# Designing a minibinder against salmon louse NXN

The target is NXN, or nucleoredoxin, from the salmon louse Lepeophtheirus salmonis.

Target sequence: MLSNWIHDSMRHLCTSYSYLSQISAVLSNISKRNEQILIEFPLSSSTRRKPVRYHHKISTKTHKIMDLLANVQLIKADGSEHSADSILGKAEIICFYFSAHWCPPCRAFTPVLKDFYEEAAEQGVEIIFVSSDRSLEDQISYMKSSHGNWAAIKFGNDIAPALKKKFEISGIPALIVINKKTGSIITKQGRNDIQSKGPGCIDMWKSQ

The site combines a largely hydrophobic helical face, including Tyr19, Ile23, Val26 and Ile30, with a patch around Trp102, Pro104 and Pro105. Nearby lie the loop from Ser170 to Pro173 and a polar stretch carrying Arg191, Asn192 and Gln195. The binder is a 66-residue pair of helices joined by a loop.

Starting design: MTELEEALQQLLSIRENIERDFQELAEQGGGEDTEYGKMLVPIWRAATDAIKLVMRLIAEERRRNQ

Predicted starting complex, target first:
Amino acid sequence: MLSNWIHDSMRHLCTSYSYLSQISAVLSNISKRNEQILIEFPLSSSTRRKPVRYHHKISTKTHKIMDLLANVQLIKADGSEHSADSILGKAEIICFYFSAHWCPPCRAFTPVLKDFYEEAAEQGVEIIFVSSDRSLEDQISYMKSSHGNWAAIKFGNDIAPALKKKFEISGIPALIVINKKTGSIITKQGRNDIQSKGPGCIDMWKSQ
Amino acid sequence: MTELEEALQQLLSIRENIERDFQELAEQGGGEDTEYGKMLVPIWRAATDAIKLVMRLIAEERRRNQ
């Protein structure tokens, strides 16, 4: 019998080629069409454009988010601990950021989220980092290296795995956008919203 | 939905699948230091670059149609 690592290696090669093939097919299809629209323009879009229509309805009655975070201490990159009320008291929108330093896509997205937060914080958006790092030291190191000035659930607190289960987190980075007042999930695709619309997505989030 | 917007959704889905594979590797005690993780990193970057290109084309198309 061939070893399990030979079978796994072949499966991984096939999956890798499948991803590449899928990407190539998408690009090939749009390349054939875009020869007719070959115009040199700066690629820039206003964040004030009306958002595209969403059909994502995440309807569940949930307890108020502040009730879930009652008695949870939040931590900042300098190691200081804060109550959830002190961090989130004036927020209109709460974003749970599921991430880890060992994850290359997370390291690529975190700086984008940091730039977004510099504008979004003034608009009542607050971010809470929910770490899948393997130690407090790793969590703090990650926050120091690339995070914005938002708090995290301290490593070891049971609310972190509870939130992963509640929001059905299957991959990271993930950004779950919550209406603070209602506790309702506005979207589970907050990362995609930020990457496609920048700060312009905030008005759309608030209208929901 | 336009062809470019459909392409964007397909690329976002592909990248999400790659990211889920990273998560599964990490749950097994591995990650980007495995042979599979090393293969996934450049593929993830290619998907990300394709997403950025398609978003620019969408913005350009919308501006032209204004």
């Amino acid at each position: 019998m061939l070893s399990n690592w030979i079978h796994d290696s072949m499966r991984h090669l096939c999956t890798s080629y499948s991803y590449l093939s899928q990407i190539s097919a998408v690009l090939s299809n749009i390349s054939k069409r875009n020869e007719q629209i070959l115009i040199e323009f700066p690629l820039s879009s206003s964040t004030r454009r009306k958002p595209v229509r969403y059909h994502h309805k995440i309807s569940t009655k949930t307890h108020k988010i502040m009730d879930l975070l009652a008695n949870v201490q939040l931590i900042k990159a300098d190691g200081s601990e804060h109550s959830a009320d002190s961090i989130l008291g004036k927020a209109e929108i709460i974003c749970f950021y599921f991430s880890a330093h060992w994850c290359p896509p997370c390291r690529a997205f975190t700086p984008v989220l940091k730039d977004f937060y510099e504008e979004a914080a003034e608009q009542g958006v607050e971010i809470i980092f929910v770490s899948s790092d393997r130690s407090l030291e790793d969590q703090i190191s990650y926050m120091k290296s690339s995070h914005g000035n938002w708090a995290a659930i301290k490593f070891g607190n049971d609310i972190a795995p509870a939130l992963k289960k509640k929001f059905e987190i299957s991959g990271i980075p993930a950004l779950i956008v919550i209406n603070k007042k209602t506790g309702s999930i506005i979207t589970k695709q907050g990362r995609n919203d930020i990457q496609s619309k920048g700060p312009g997505c905030i008005d759309m989030w608030k209208s929901q | 939905m336009t062809e470019l917007e459909e392409a964007l959704q397909q690329l976002l889905s592909i990248r999400e699948n790659i990211e889920r594979d990273f998560q599964e590797l990490a749950e097994q005690g591995g990650g980007e230091d495995t042979e599979y993780g090393k293969m996934l990193v450049p593929i993830w970057r290619a998907a990300t670059d394709a997403i950025k290109l398609v978003m620019r084309l969408i913005a350009e198309e919308r501006r032209r149609n204004q």

All structures and binding outcomes here are computed by a model that predicts and rates each interface, and none is measured. Each trial alters the running best, which at first is the starting design.

Trial 1. L11R replaces a leucine on the binder's first helix that rests against the target's Ile23 and Val26. Introducing it decreases the predicted affinity, and the change is dropped. The model no longer places the binder with confidence, so the arginine's contacts are unknown. Burying a charge against hydrophobic side chains is probably too costly.

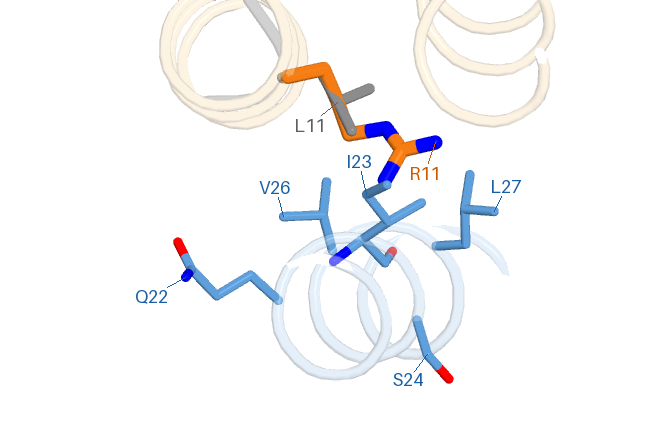
L11R, overlaid on the earlier pose, near the target's Ile23, Val26 and Leu27, with the old side chain gray, the new one orange and target residues blue. In every panel, a dashed line is a polar contact in that particular model; the text counts only contacts that most of the models share.

Trial 2. E19M removes the binder glutamate that forms a salt bridge with the target's Arg191. One would expect this variant to bind about as tightly as the running best, which stays. The binder shifts, its methionine settles against the target's Pro105 and Pro173, and its Glu32 leaves Pro104. New hydrophobic contact may roughly repay what is lost.

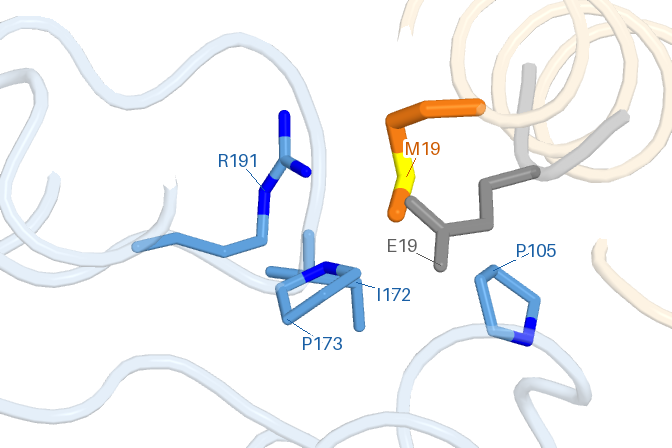
E19M with the target's Pro105, Ile172, Pro173 and Arg191.

Trial 3. R20Q and R64I come together. The binder's Arg20 only grazes the target's Ser170, and Arg64 has no lasting partner. All told, the variant is predicted to bind much as before, and neither change is kept. Gln20 still grazes Ser170, while Ile64 meets the target's Phe41, a contact that may be too peripheral to matter.

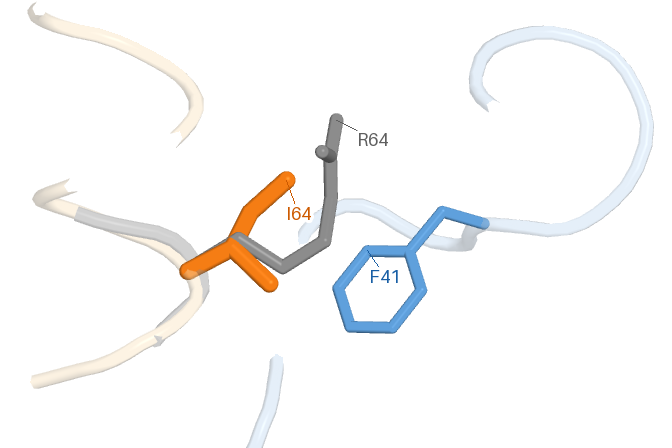
R64I beside the target's Phe41, with the old binder overlaid on the new pose.

Trial 4. R15K is paired with M55Y. The binder's Arg15 hydrogen-bonds to the target's Gln195 while sitting near the like-charged Arg191, and Met55 makes no regular contact. Introducing the pair leaves the modelled affinity about unchanged, so it is set aside. Neither new residue holds on to the target, but the binder shifts, bringing its Ile43, Ala50 and Leu53 against the target's Tyr19, Phe41 and Ile37, respectively. That packing may offset the lost hydrogen bond.

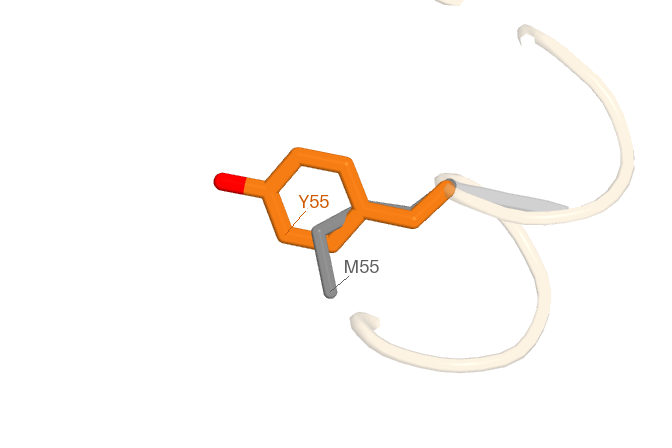
M55Y, with the old binder overlaid on the new pose and no target residue near enough to draw.

Trial 5. L12E puts a charge in place of a binder leucine that leans on the target's Asn192. One would expect binding about as tight as the running best's, and the leucine stays. The glutamate finds no steady partner, while a shift brings the binder's Leu53 and Leu57 onto the target's Ile37. The leucine's contact seems replaceable.

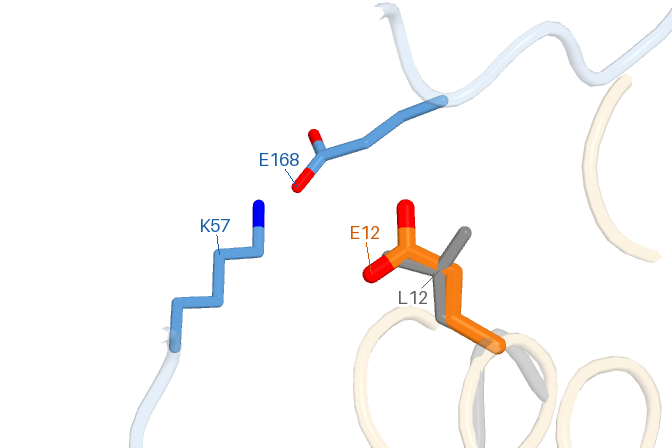
L12E near the target's Lys57 and Glu168, with the old binder overlaid on the new pose.

Trial 6. R64M changes an arginine near the binder's C-terminus that has no consistent contact with the target. All told, computed binding is essentially the same, and the change is not kept. The pose moves, but methionine finds no partner either. Like trial 3, this suggests that the position contributes little.

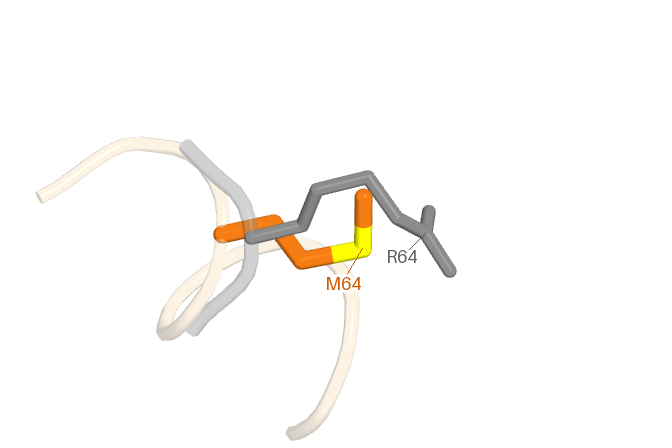
R64M, with the old binder overlaid on the new pose and no target residue within drawing range.

Trial 7. A46E and I51V alter the binder's second helix, where neither original residue steadily touches the target. Introducing them increases the predicted affinity, and this variant becomes the running best. The binder repositions, with Glu46 just brushing the target's Ile23 and Val51 still making no regular contact. These contacts do not explain the gain, and neither change can be credited alone.

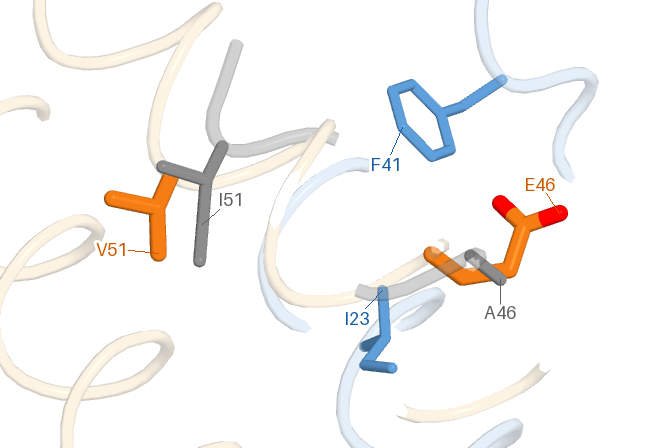
A46E and I51V with the target's Ile23 and Phe41.

Trial 8. Q23L replaces a binder glutamine that lightly touches the target's Trp102, Ser170 and Ile172. One would expect this variant to bind more weakly than the running best, so it is discarded. The leucine does pack against the target's Ser170, Gly171 and Ile172, but more contact need not mean a better fit. Its branched, nonpolar side chain may crowd the loop or cover backbone groups that prefer water.

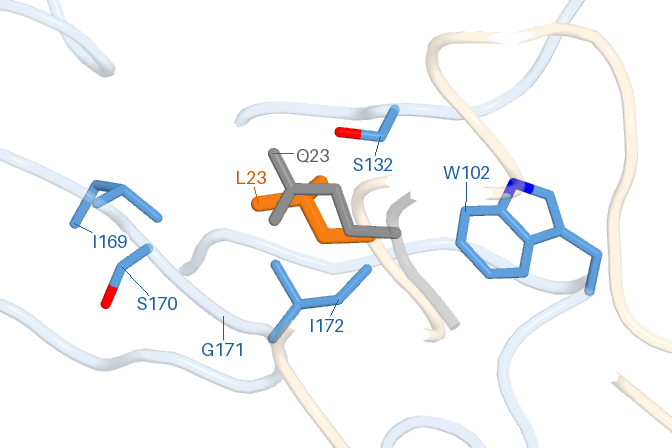
Q23L with the target's Trp102, Ser170, Gly171 and Ile172.

Trial 9. E19R reverses the charge of the binder's Glu19, which now touches the target's Pro105 as well as pairing with Arg191. All told, the variant is predicted to bind more weakly, and glutamate stays. The arginine makes no stable contact and the binder shifts, its Leu4 leaving the target's Ile30 and its Arg15 losing a hydrogen bond to Asn192. Since neutral methionine is tolerated in trial 2, repulsion from Arg191 is a likelier cause than the missing salt bridge alone.

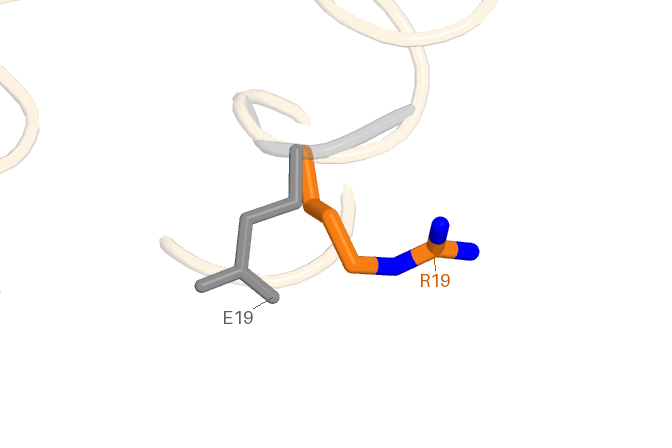
E19R, with the old binder overlaid on the new pose and no target residue close enough to show.

Trial 10. Q23S shortens the binder glutamine that skims the target's Trp102, Ser170 and Ile172. Introducing it greatly increases the predicted affinity, giving a new running best. Serine touches the same residues, plus Gly171, only lightly, so its own contacts hardly account for the gain. Taken with the leucine result, this suggests a tight spot where a small polar side chain lets the surrounding helix sit better.

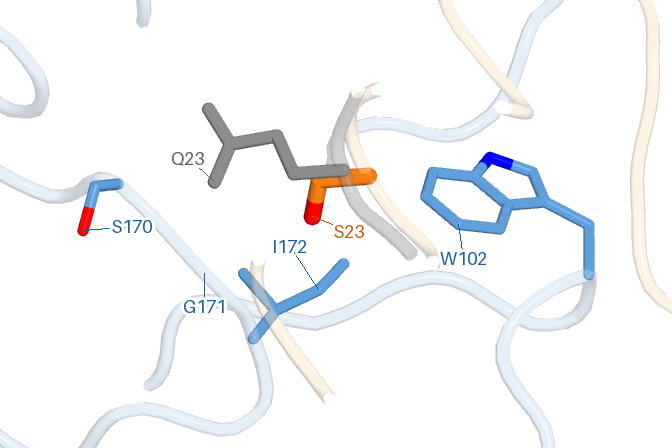
Q23S with the target's Trp102, Ser170, Gly171 and Ile172.

Trial 11. L11M comes with R15E. The binder's Leu11 lies against the target's Ile23 and Val26, while Arg15, close to Arg191, hydrogen-bonds to Asn192 and Gln195. One would expect the variant to bind far more weakly than the running best, and both changes are dropped. Met11 keeps the leucine's partners, but Glu15 holds none, despite a charge that might suit Arg191, and the binder's Met55 loses the target's Ser196. The lost hydrogen bonds are a plausible cause, though the two changes cannot be separated.

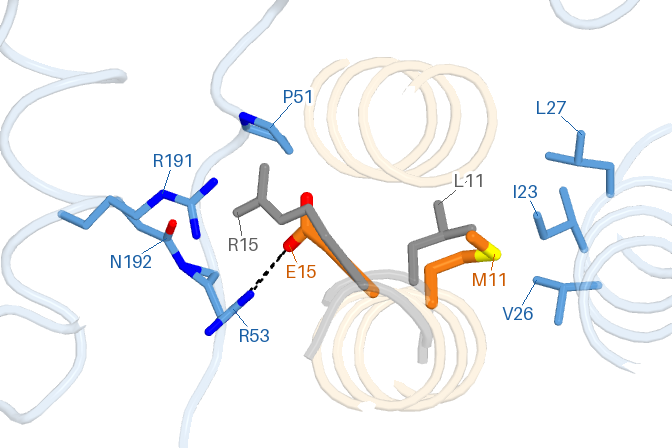
L11M and R15E with the target's Ile23, Val26, Arg191 and Asn192.

Trial 12. F22Y adds a hydroxyl to the binder ring that sits on the target's Pro104 and Pro105. All told, modelled binding is about the same, and phenylalanine stays. Tyrosine contacts the target's Trp102 and Pro104 instead. The binder's Ser23 gains a hydrogen bond to the target's Ile172 backbone, and a backbone bond to the target's Arg134 passes from the binder's Gly30 to Ala26. Either aromatic ring seems to suit this proline-rich patch.

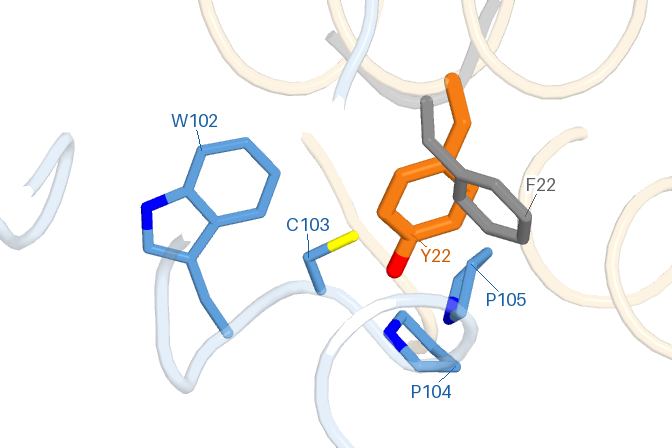
F22Y with the target's Trp102, Cys103, Pro104 and Pro105.

Trial 13. R15K is combined with M39Y. The binder's Arg15 hydrogen-bonds to the target's Asn192 and Gln195, and Met39 nestles against Leu13 and Ser16. Introducing the pair sharply decreases the predicted affinity, and it is not kept. No reliable pose emerges, so new contacts cannot be read. A rigid tyrosine may not fit where flexible methionine does. Lysine is tolerated in trial 4, but with a different partner change and an earlier design, so it could contribute too.

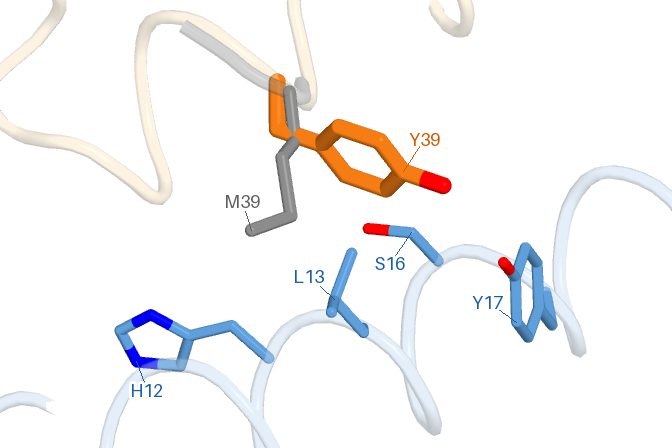
M39Y with the target's His12, Leu13, Ser16 and Tyr17.

Trial 14. V41I enlarges a binder valine that just reaches the target's Pro104. One would expect about equally tight binding, and the running best stands. Isoleucine makes no steady contact, and the binder's Gly30 loses its backbone hydrogen bond to the target's Arg134. Neither interaction appears essential.

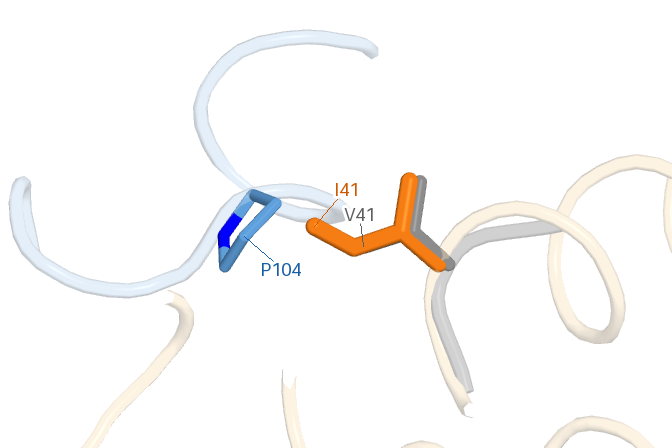
V41I beside the target's Pro104.

Trial 15. T48E replaces a threonine on the binder's second helix that has no regular target contact. All told, the variant is predicted to bind more strongly, and it becomes the running best. Glu48 hydrogen-bonds to the target's Gln195. The binder's Arg15 also packs against Arg191, and its Ser13 bonds to the backbone of the target's Val52. The longer side chain probably helps by reaching the polar patch, where its negative charge may ease the closeness of those arginines.

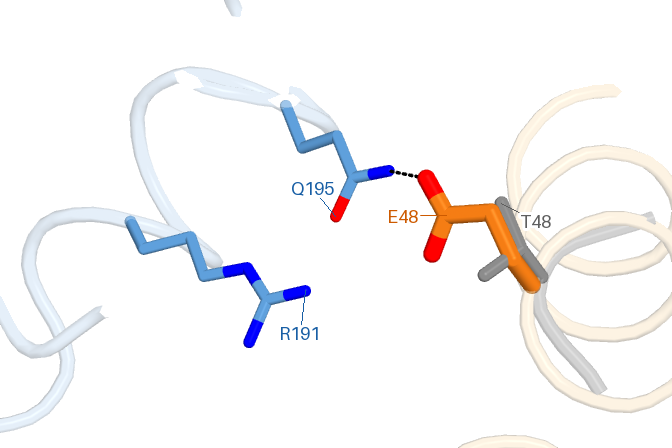
T48E with the target's Arg191 and Gln195.

The best design overall carries Q23S, A46E, T48E and I51V. It is predicted to bind far more strongly than the starting design, with a confidently modelled interface.

Final design: MTELEEALQQLLSIRENIERDFSELAEQGGGEDTEYGKMLVPIWREAEDAVKLVMRLIAEERRRNQ

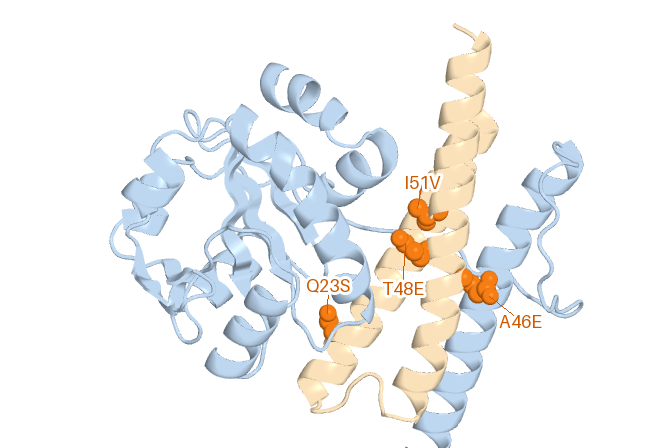
The final complex, with the target pale blue, the binder pale orange and side chains that differ from the start as orange spheres.

The predictions favor a binder that lays hydrophobic side chains along the target's helical face. The binder's Leu4, Leu11, Ile14 and Ile18 cover Ile30, Val26, Ile23 and Tyr19, and its Met39 rests on Leu13. Aromatic rings at binder positions 22 and 44 cover the target's Pro104 and Pro105, although of those two only position 22 is varied here.

Beside the target's Ser170 loop, the predictions favor a small polar serine at binder position 23. Facing Arg191, Asn192 and Gln195, they favor glutamate at 48, accept glutamate or methionine at 19, and give reason to keep arginine at 15. Glu46, which ends up against the target's Phe41, and Val51 are supported only as a pair. The changes to avoid are arginine at 11 or 19, leucine at 23, and the combinations L11M with R15E and R15K with M39Y.